Researcher: The target is a PEP-CTERM sorting domain-containing protein from Massilia, possibly just one domain of it. The site is a stretch of strands and loops, rich in aromatic side chains and bordered by charged ones.

Target sequence: MIRHFLCAAATTLCLVPAHAAVKTYDWSFTGGFLEYYGAPKKATLQGSFIVNDLDANGKFDTSELVSLEYSFKDYVKCSGCMIDSFAWIPGQAPEFSIHYSYHDGGDFSMNEMLHTGVRYSFSVRSGLNEPYYGSGYWTPDVKWSVSAVPEPQTWLMLGAGLFAIGSVARRRKAS

Starting minibinder: QFISIAQEKAILKTILAYIEKNGIDLFDAVEFFQETEQKVVKKYGDKATEEQIIEVAKKVLEQ

In silico complex, binder last:
Amino acid sequence: MIRHFLCAAATTLCLVPAHAAVKTYDWSFTGGFLEYYGAPKKATLQGSFIVNDLDANGKFDTSELVSLEYSFKDYVKCSGCMIDSFAWIPGQAPEFSIHYSYHDGGDFSMNEMLHTGVRYSFSVRSGLNEPYYGSGYWTPDVKWSVSAVPEPQTWLMLGAGLFAIGSVARRRKAS
Amino acid sequence: QFISIAQEKAILKTILAYIEKNGIDLFDAVEFFQETEQKVVKKYGDKATEEQIIEVAKKVLEQ
């Protein structure tokens, strides 16, 4: 617990939550996606999720999912959002299926879907025009990435700890 | 980054009105909408004006 005690010169940093920490991960899928009427097109699908790390082996399902961000929406919280499934084993591609539907009671509507490893789609309509619709199917060259995002408090504690050690060692001000 | 559904609607409606008014023919319309939305949010956050949204849309159409 040296990192916590080095920060304890600021008394507020002695308080460590007793709960398992939540962790934020950035995810992406990059590669060729097959559209209905064309050659594969390069695209990147990306977002983030926040999970409770409730066990030592790090297996996660929907019950441990705090937030799932895609297309600027939190699929755990947003109205019209659904998480059909979520499973992630660190070191492997995240596996989830989500969809979203919004209608404003007038002529505007949006629909969105992402089934990792399979397909994504998006549509939007306004007024009397036909909807704009797109979709893409995974090809074998689609690569996944998941990266842990450092907690802002972790960065602050590391910086404060290193700064505090340096200040003690050299007397920053010689004041 | 999150934006409200009202803000996403505002962005997409502005883009739709712009391309319709100017008779712009899009082959990959969904890709255009998604790229433009991403750039609007990155540059102006959750409070972009219609003029700012159109500025970004024009830039995406050019490259």

Modeller: The structures and outcomes here are all computed, so a change in binding is a prediction, not a measurement. The binder's opening loop lies against target Phe72, helix 1 runs past Tyr102, Phe108 and Met110, and helix 2 covers Phe122 and Tyr132. Substitutions are always in the binder. Residues numbered above 63 belong to the target, and lower ones to the binder unless I say otherwise.

Researcher: Taking the start as the incumbent, what do E8Q and V30I do?

Modeller: Predicted affinity is much lower. Neutral Gln8 keeps Met110 but gives up the salt bridge to Lys73, and Ile30 trades Phe122, Tyr133 and Gly134 for Tyr120. The binder shifts, and Ile3 loses its backbone hydrogen bond to Phe72. Either substitution could be responsible.

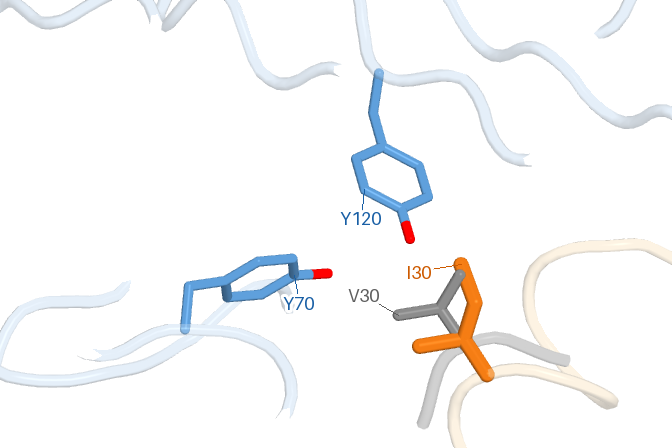
V30I near target Tyr70 and Tyr120, with the old binder laid onto the new pose, the old side chain gray, the new orange and the target blue. Here and below, any dashes link polar atoms that lie close in one sampled model; only those that persist from model to model count as bonds in the text.

Researcher: What about Q1E, E31D and V41L?

Modeller: They are expected to hurt badly, and the mutant has no reliable placement. Gln1 and Glu31 only graze the target, while Val41 rests on Phe72. A new acid near Glu69 or a bulkier residue at Phe72 might be unwelcome.

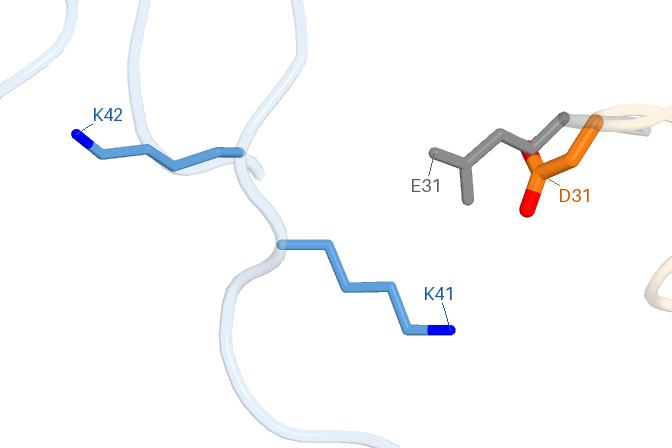
E31D laid onto the earlier pose, beside target Lys41 and Lys42.

Researcher: And F2V, A6E and A29V?

Modeller: Predicted binding is stronger, making this the incumbent. Val2 keeps the phenylalanine's contacts with Glu69, Lys73 and Asp74 and adds Phe72. Val29 reaches beyond Tyr132 to Tyr133 and Gly134, while position 6 makes no lasting contact either way. Gln1 gains a backbone hydrogen bond to Glu69, and Gln34 bonds to Tyr70. The compact valines may simply fit more closely.

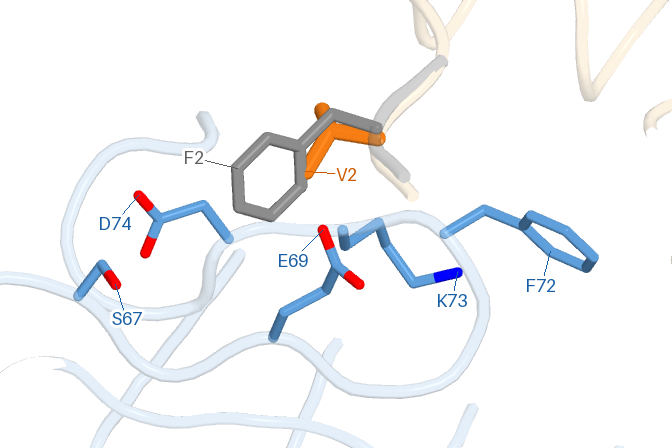
F2V among target Glu69, Phe72, Lys73 and Asp74.

Researcher: How does the mutant with E6L, E8Q and E20Y fare?

Modeller: Its predicted affinity is far lower, with no dependable pose. In the incumbent, Glu8 pairs with Lys73, and Glu20 hydrogen-bonds to Asn129 and touches Tyr132. Changing both may loosen helix 1 at each end, and Leu6 puts a greasy side chain where there is no steady partner.

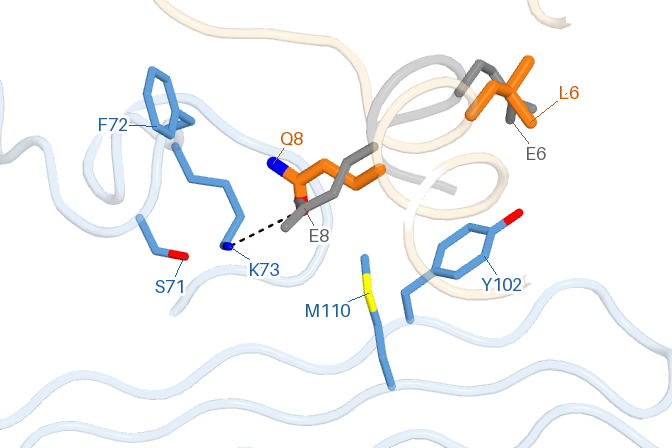
E8Q and E6L with target Phe72, Lys73, Tyr102 and Met110.

Researcher: Suppose we take E8R, K13V and E20Q.

Modeller: Expect much weaker binding; the position of the binder is uncertain. Arg8 would bring a positive charge to Lys73, and valine is shorter than the Lys13 chain that lies on Phe108. Gln20 could in principle still bond to Asn129, so I suspect the other two more.

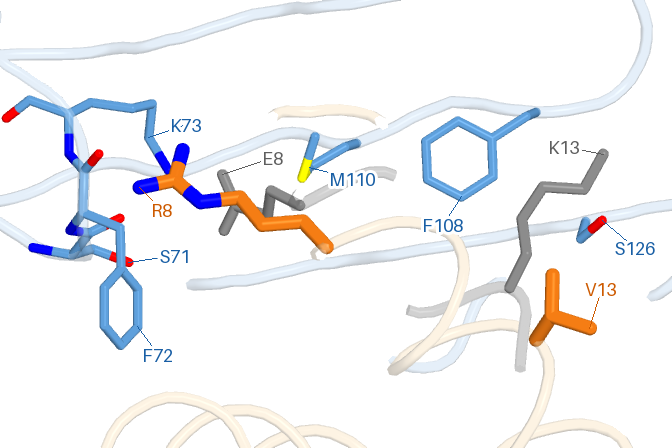
E8R and K13V laid onto the earlier pose, near target Lys73, Phe108 and Met110.

Researcher: What happens with I5V and V29L?

Modeller: Predicted affinity is lower. Ile5 spans Tyr100 and Tyr102, but valine, a carbon smaller, reaches only Tyr102. Leu29 keeps Tyr132 and loses Tyr133 and Gly134, and Glu20 lets go of Asn129. Thinner packing on both helices is a plausible cause.

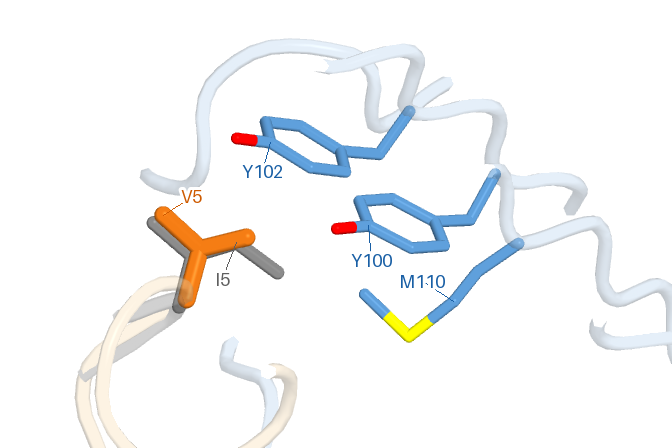
I5V beside target Tyr100, Tyr102 and Met110.

Researcher: And L16F with V30L?

Modeller: That pair is expected to hurt greatly, and no convincing complex emerges. Leu16 nestles against Val124, Arg125, Ser126 and Tyr132, and Val30 against Tyr120, Phe122 and Gly134. Larger hydrophobic groups may not fit those spaces.

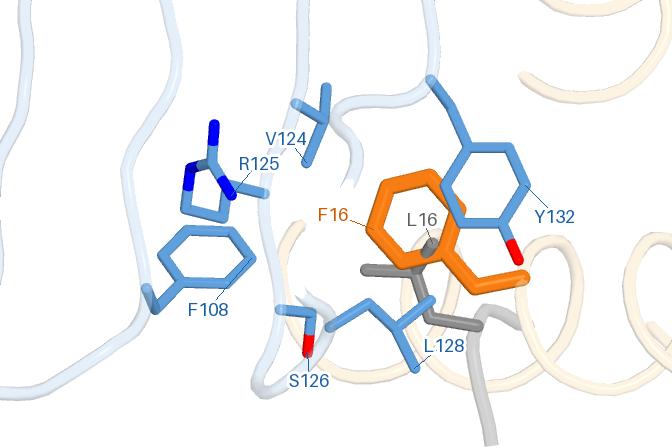
L16F among target Phe108, Val124, Ser126 and Tyr132.

Researcher: What of Q1G, V2T and V30E?

Modeller: Predicted binding is far weaker, without a trustworthy pose. Glycine could loosen the end that bonds to Glu69, threonine makes the contact with Phe72 more polar, and Glu30 brings charge to Tyr120 and Phe122. I cannot separate their effects.

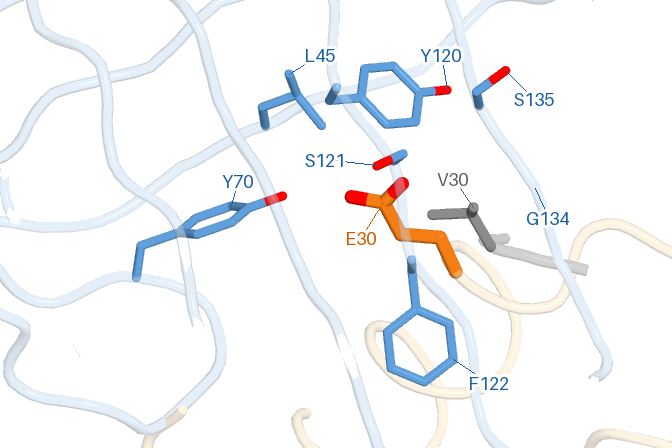
V30E laid onto the earlier pose, near target Tyr120, Phe122 and Gly134.

Researcher: How about E8P, V30I and Q34R?

Modeller: Predicted affinity is sharply lower, and the binder finds no settled position. Proline cannot pair with Lys73 and, lacking a backbone NH, may distort helix 1. The mutant also enlarges Val30 and replaces the glutamine that bonds to Tyr70.

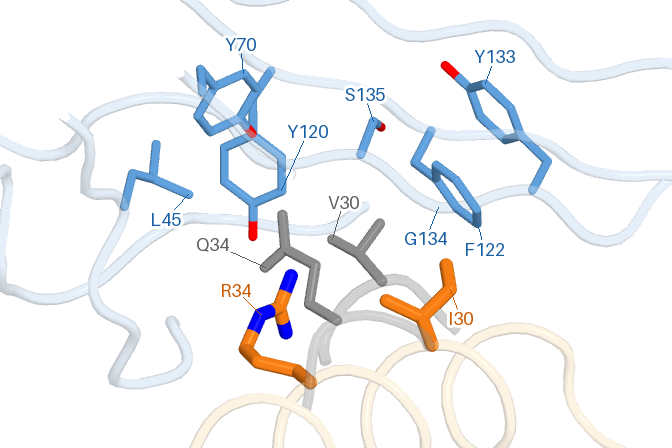
V30I and Q34R laid onto the earlier pose, near target Tyr70, Tyr120 and Phe122.

Researcher: What do Q1I and L12M give?

Modeller: Weaker predicted binding. Ile1 touches Phe72 in place of the backbone bond to Glu69, and Gln34 loses Tyr70. Leu12 sits among Phe108, Met110, Phe122 and Val124, whereas methionine misses Val124. A branched side chain may fill that hydrophobic patch better.

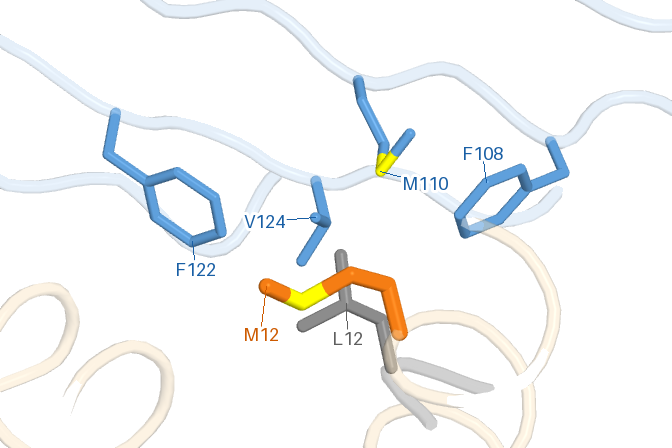
L12M among target Phe108, Met110, Phe122 and Val124.

Researcher: Consider V2F, I3L and D28S.

Modeller: These are expected to hurt a great deal, and the pose is unresolved. Both loop positions lie on Phe72 in the incumbent, and position 2 goes back to its bulky ring. Serine also cannot replace the salt bridge from Asp28 to target Lys41. No single culprit stands out.

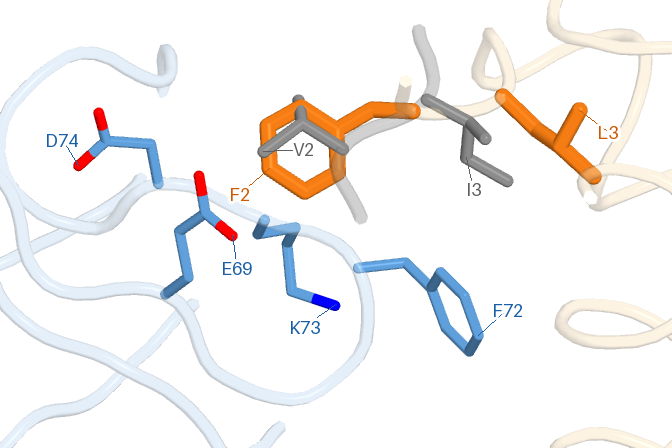
V2F and I3L beside target Glu69, Phe72, Lys73 and Asp74.

Researcher: And V2F with V29L and E37A?

Modeller: Here predicted affinity is lower. Phe2 misses Phe72, as it does in the starting design. Leu29 exchanges Gly134 for Phe122, while Leu16 slips off Arg125 and Ser126. Ala37 still touches Phe72 as the glutamate does, so positions 2 and 29 seem the likelier causes.

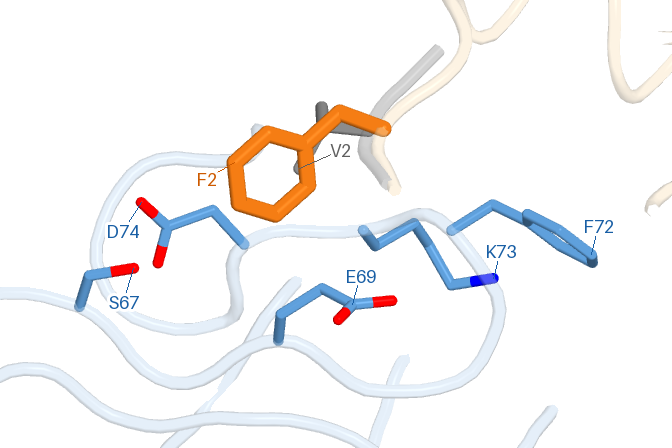
V2F near target Glu69, Phe72, Lys73 and Asp74.

Researcher: What comes of V30E, F33Y and E37G?

Modeller: Together they are expected to help, and the mutant becomes the incumbent. Tyr33 keeps Phe122 and swaps Val124 and Tyr132 for Phe72, which Gly37 hardly reaches. Perhaps removing that side chain makes room for the tyrosine. Glu30 still lies on Tyr120 and Phe122, despite the like charge of Glu112 nearby. Lys13 gains a salt bridge to Asp107, and Gln34 bonds to Ser71. So V30E, earlier part of a poor mutant, is acceptable in this company.

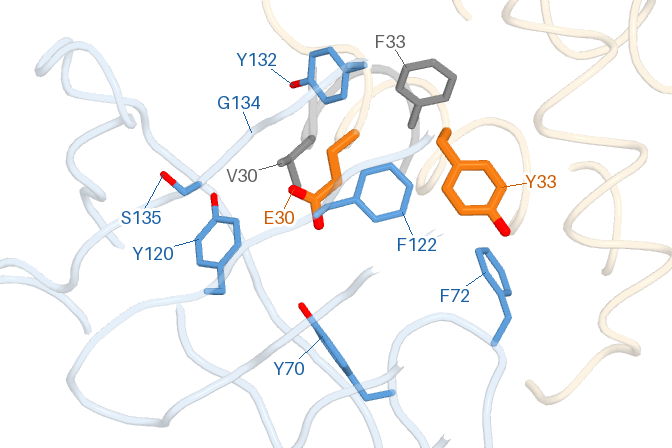
V30E and F33Y with target Phe72, Tyr120, Phe122 and Tyr132.

Researcher: Where do K9R, E20K and V29A lead?

Modeller: To much weaker predicted binding and no credible pose. Lys9 pairs with Asp104 and lies on Phe108; arginine keeps the charge but changes the shape. Ala29 offers Tyr132 less surface than valine, and Glu20, whose charge is reversed, only brushes Leu128 in the incumbent. These contacts do not readily explain so large a drop.

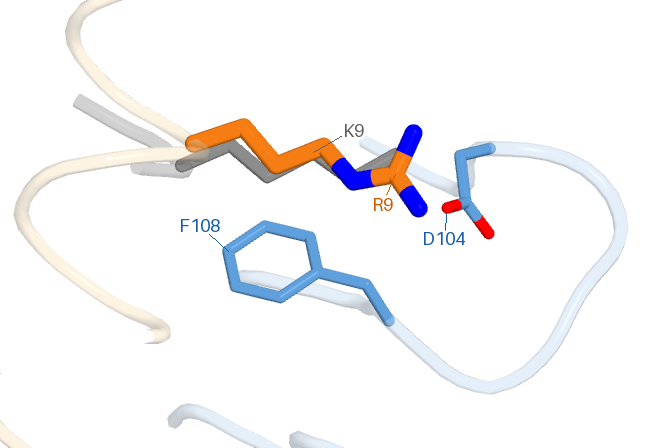
K9R laid onto the earlier pose, beside target Asp104 and Phe108.

Researcher: What about I3T, K13Q and Q34K?

Modeller: Predicted affinity is much lower. Thr3 preserves the backbone bond and contact with Phe72, though with less hydrophobic surface. Gln13 stays on Phe108 but cannot form the salt bridge to Asp107. Lys34 keeps Ser71 and adds a salt bridge to Glu112, yet the binder shifts and Val2 leaves Asp74. A new charge pair does not guarantee a better fit.

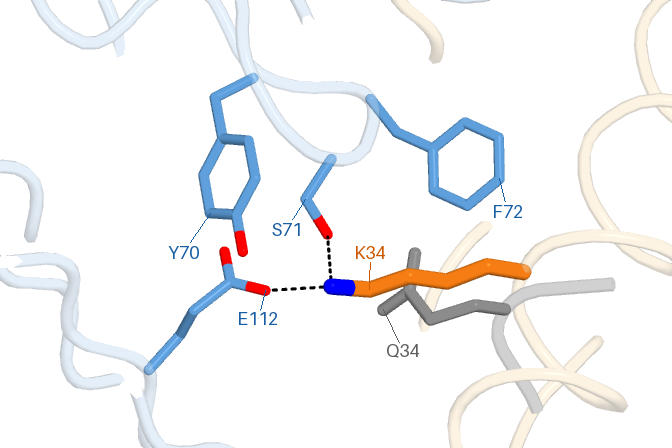
Q34K near target Ser71, Phe72 and Glu112.

Researcher: And K9E, D28E and E30D?

Modeller: The set is expected to hurt. Glu9 hydrogen-bonds to Tyr102 but faces Asp104 with a like charge where lysine makes a salt bridge, and Lys13 loses Asp107. Glu28 keeps the pairing with target Lys41. Asp30 leaves Tyr120 and Glu112, pairs with that same lysine and bonds to Tyr132. Those additions look favorable, so I suspect the charge reversal.

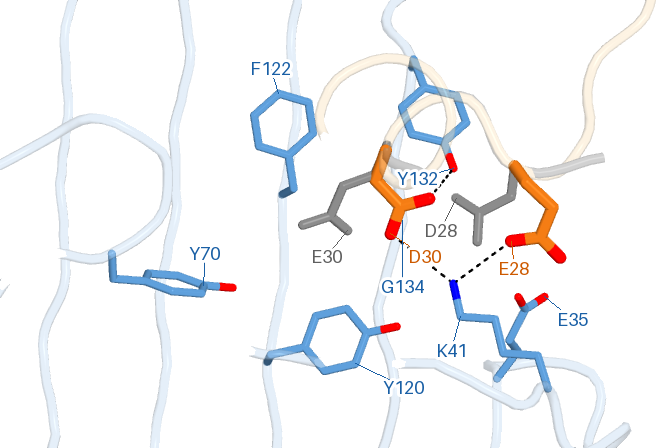
E30D and D28E near target Lys41, Phe122 and Tyr132.

Researcher: What if K9E comes with K13R and Y33R?

Modeller: Then predicted binding is far weaker. Glu9 again sits near Asp104, although Arg13 now pairs with both Asp104 and Asp107. Arg33 keeps Phe122 and gains Ser71 and Glu112, but gives up the tyrosine's contact with Phe72. Leu12 also loses Val124. The added salt bridges apparently cannot offset the repulsion and lost packing.

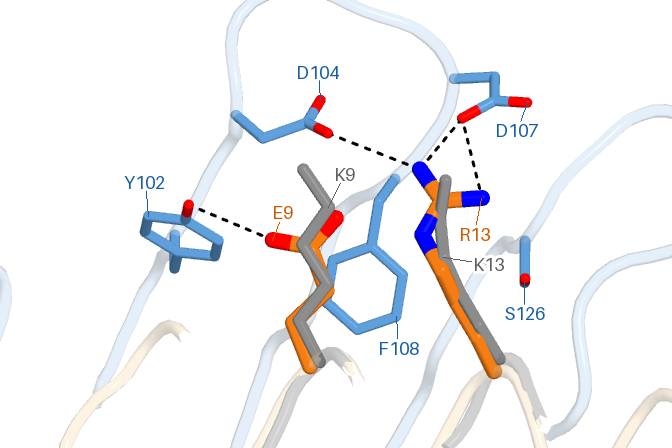
K13R and K9E with target Tyr102, Asp104, Asp107 and Phe108.

Researcher: How do I3V, E8R and K9P turn out?

Modeller: Predicted affinity is drastically lower, and the binder cannot be placed with any certainty. Val3 offers Phe72 a smaller side chain, Arg8 would confront Lys73, and Pro9 removes the partner of Asp104 while probably straining helix 1.

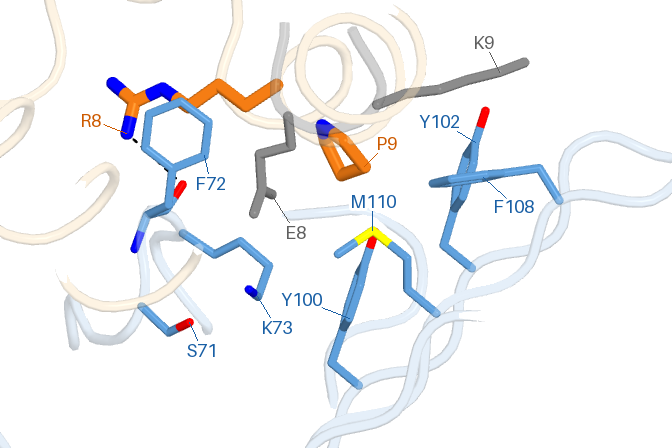
E8R and K9P laid onto the earlier pose, near target Lys73, Tyr102 and Phe108.

Researcher: And I3L with E8Q?

Modeller: Predicted affinity is higher, so this takes over as the incumbent. Leu3 retains the backbone bond and packing with Phe72. Gln8 hydrogen-bonds to Lys73 in place of the salt bridge and leaves Phe72 and Met110. Lys9 gains packing and a hydrogen bond with Tyr102, and Leu26 reaches Glu130, though Lys13 loses Asp107. Both substitutions appear in poor mutants too, so their effect seems to depend on the surrounding sequence.

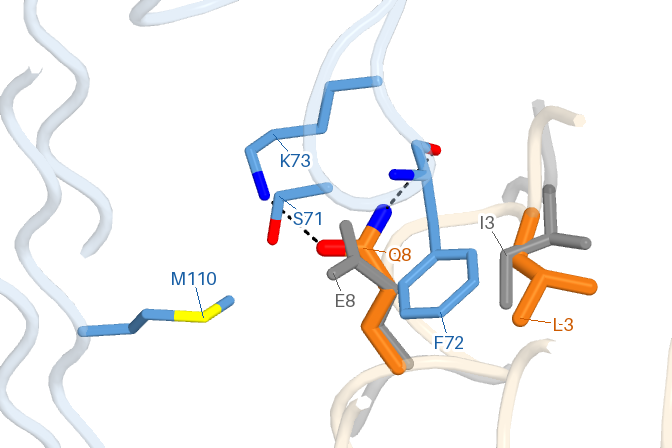
E8Q and I3L with target Ser71, Phe72, Lys73 and Met110.

Researcher: Which design is best overall?

Modeller: That one, carrying F2V, I3L, A6E, E8Q, A29V, V30E, F33Y and E37G. Its modelled interface is confident, and its predicted binding is far stronger than the start's.

Its sequence is: QVLSIEQQKAILKTILAYIEKNGIDLFDVEEFYQETGQKVVKKYGDKATEEQIIEVAKKVLEQ

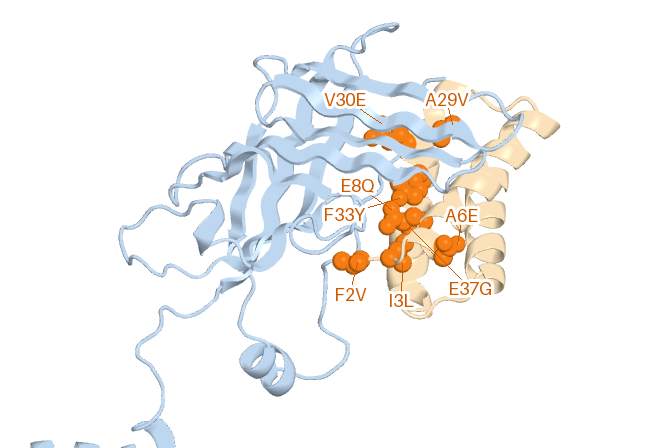
The final complex, with the target pale blue, the binder pale orange and the side chains that differ from the start as orange spheres.

Researcher: What does this target want from a binder?

Modeller: Substitutions always come in groups, so single-position preferences are inferences. The predictions favor surrounding Phe72 with a compact Val2, a hydrophobic residue at position 3 whose backbone bonds to it, and Tyr33, accompanied by Gly37. Along helix 1 they favor Ile5 on Tyr102, Leu12 in the patch from Phe108 to Val124, Lys13 on Phe108 and Leu16 on Val124. On helix 2, Val29 suits Tyr132, and position 30 can lie on Phe122 as valine or, in the right setting, glutamate.

At the polar edges they favor Lys9 opposite Asp104, glutamate or glutamine at position 8 for Lys73, Gln34 near Ser71, and an acid near target Lys41, supplied in the final design by Glu31. They argue against an acid at position 9, arginine at 8, proline in helix 1, bulkier hydrophobic residues at 2, 16, 29 and 30, and giving up aromatic packing for extra salt bridges.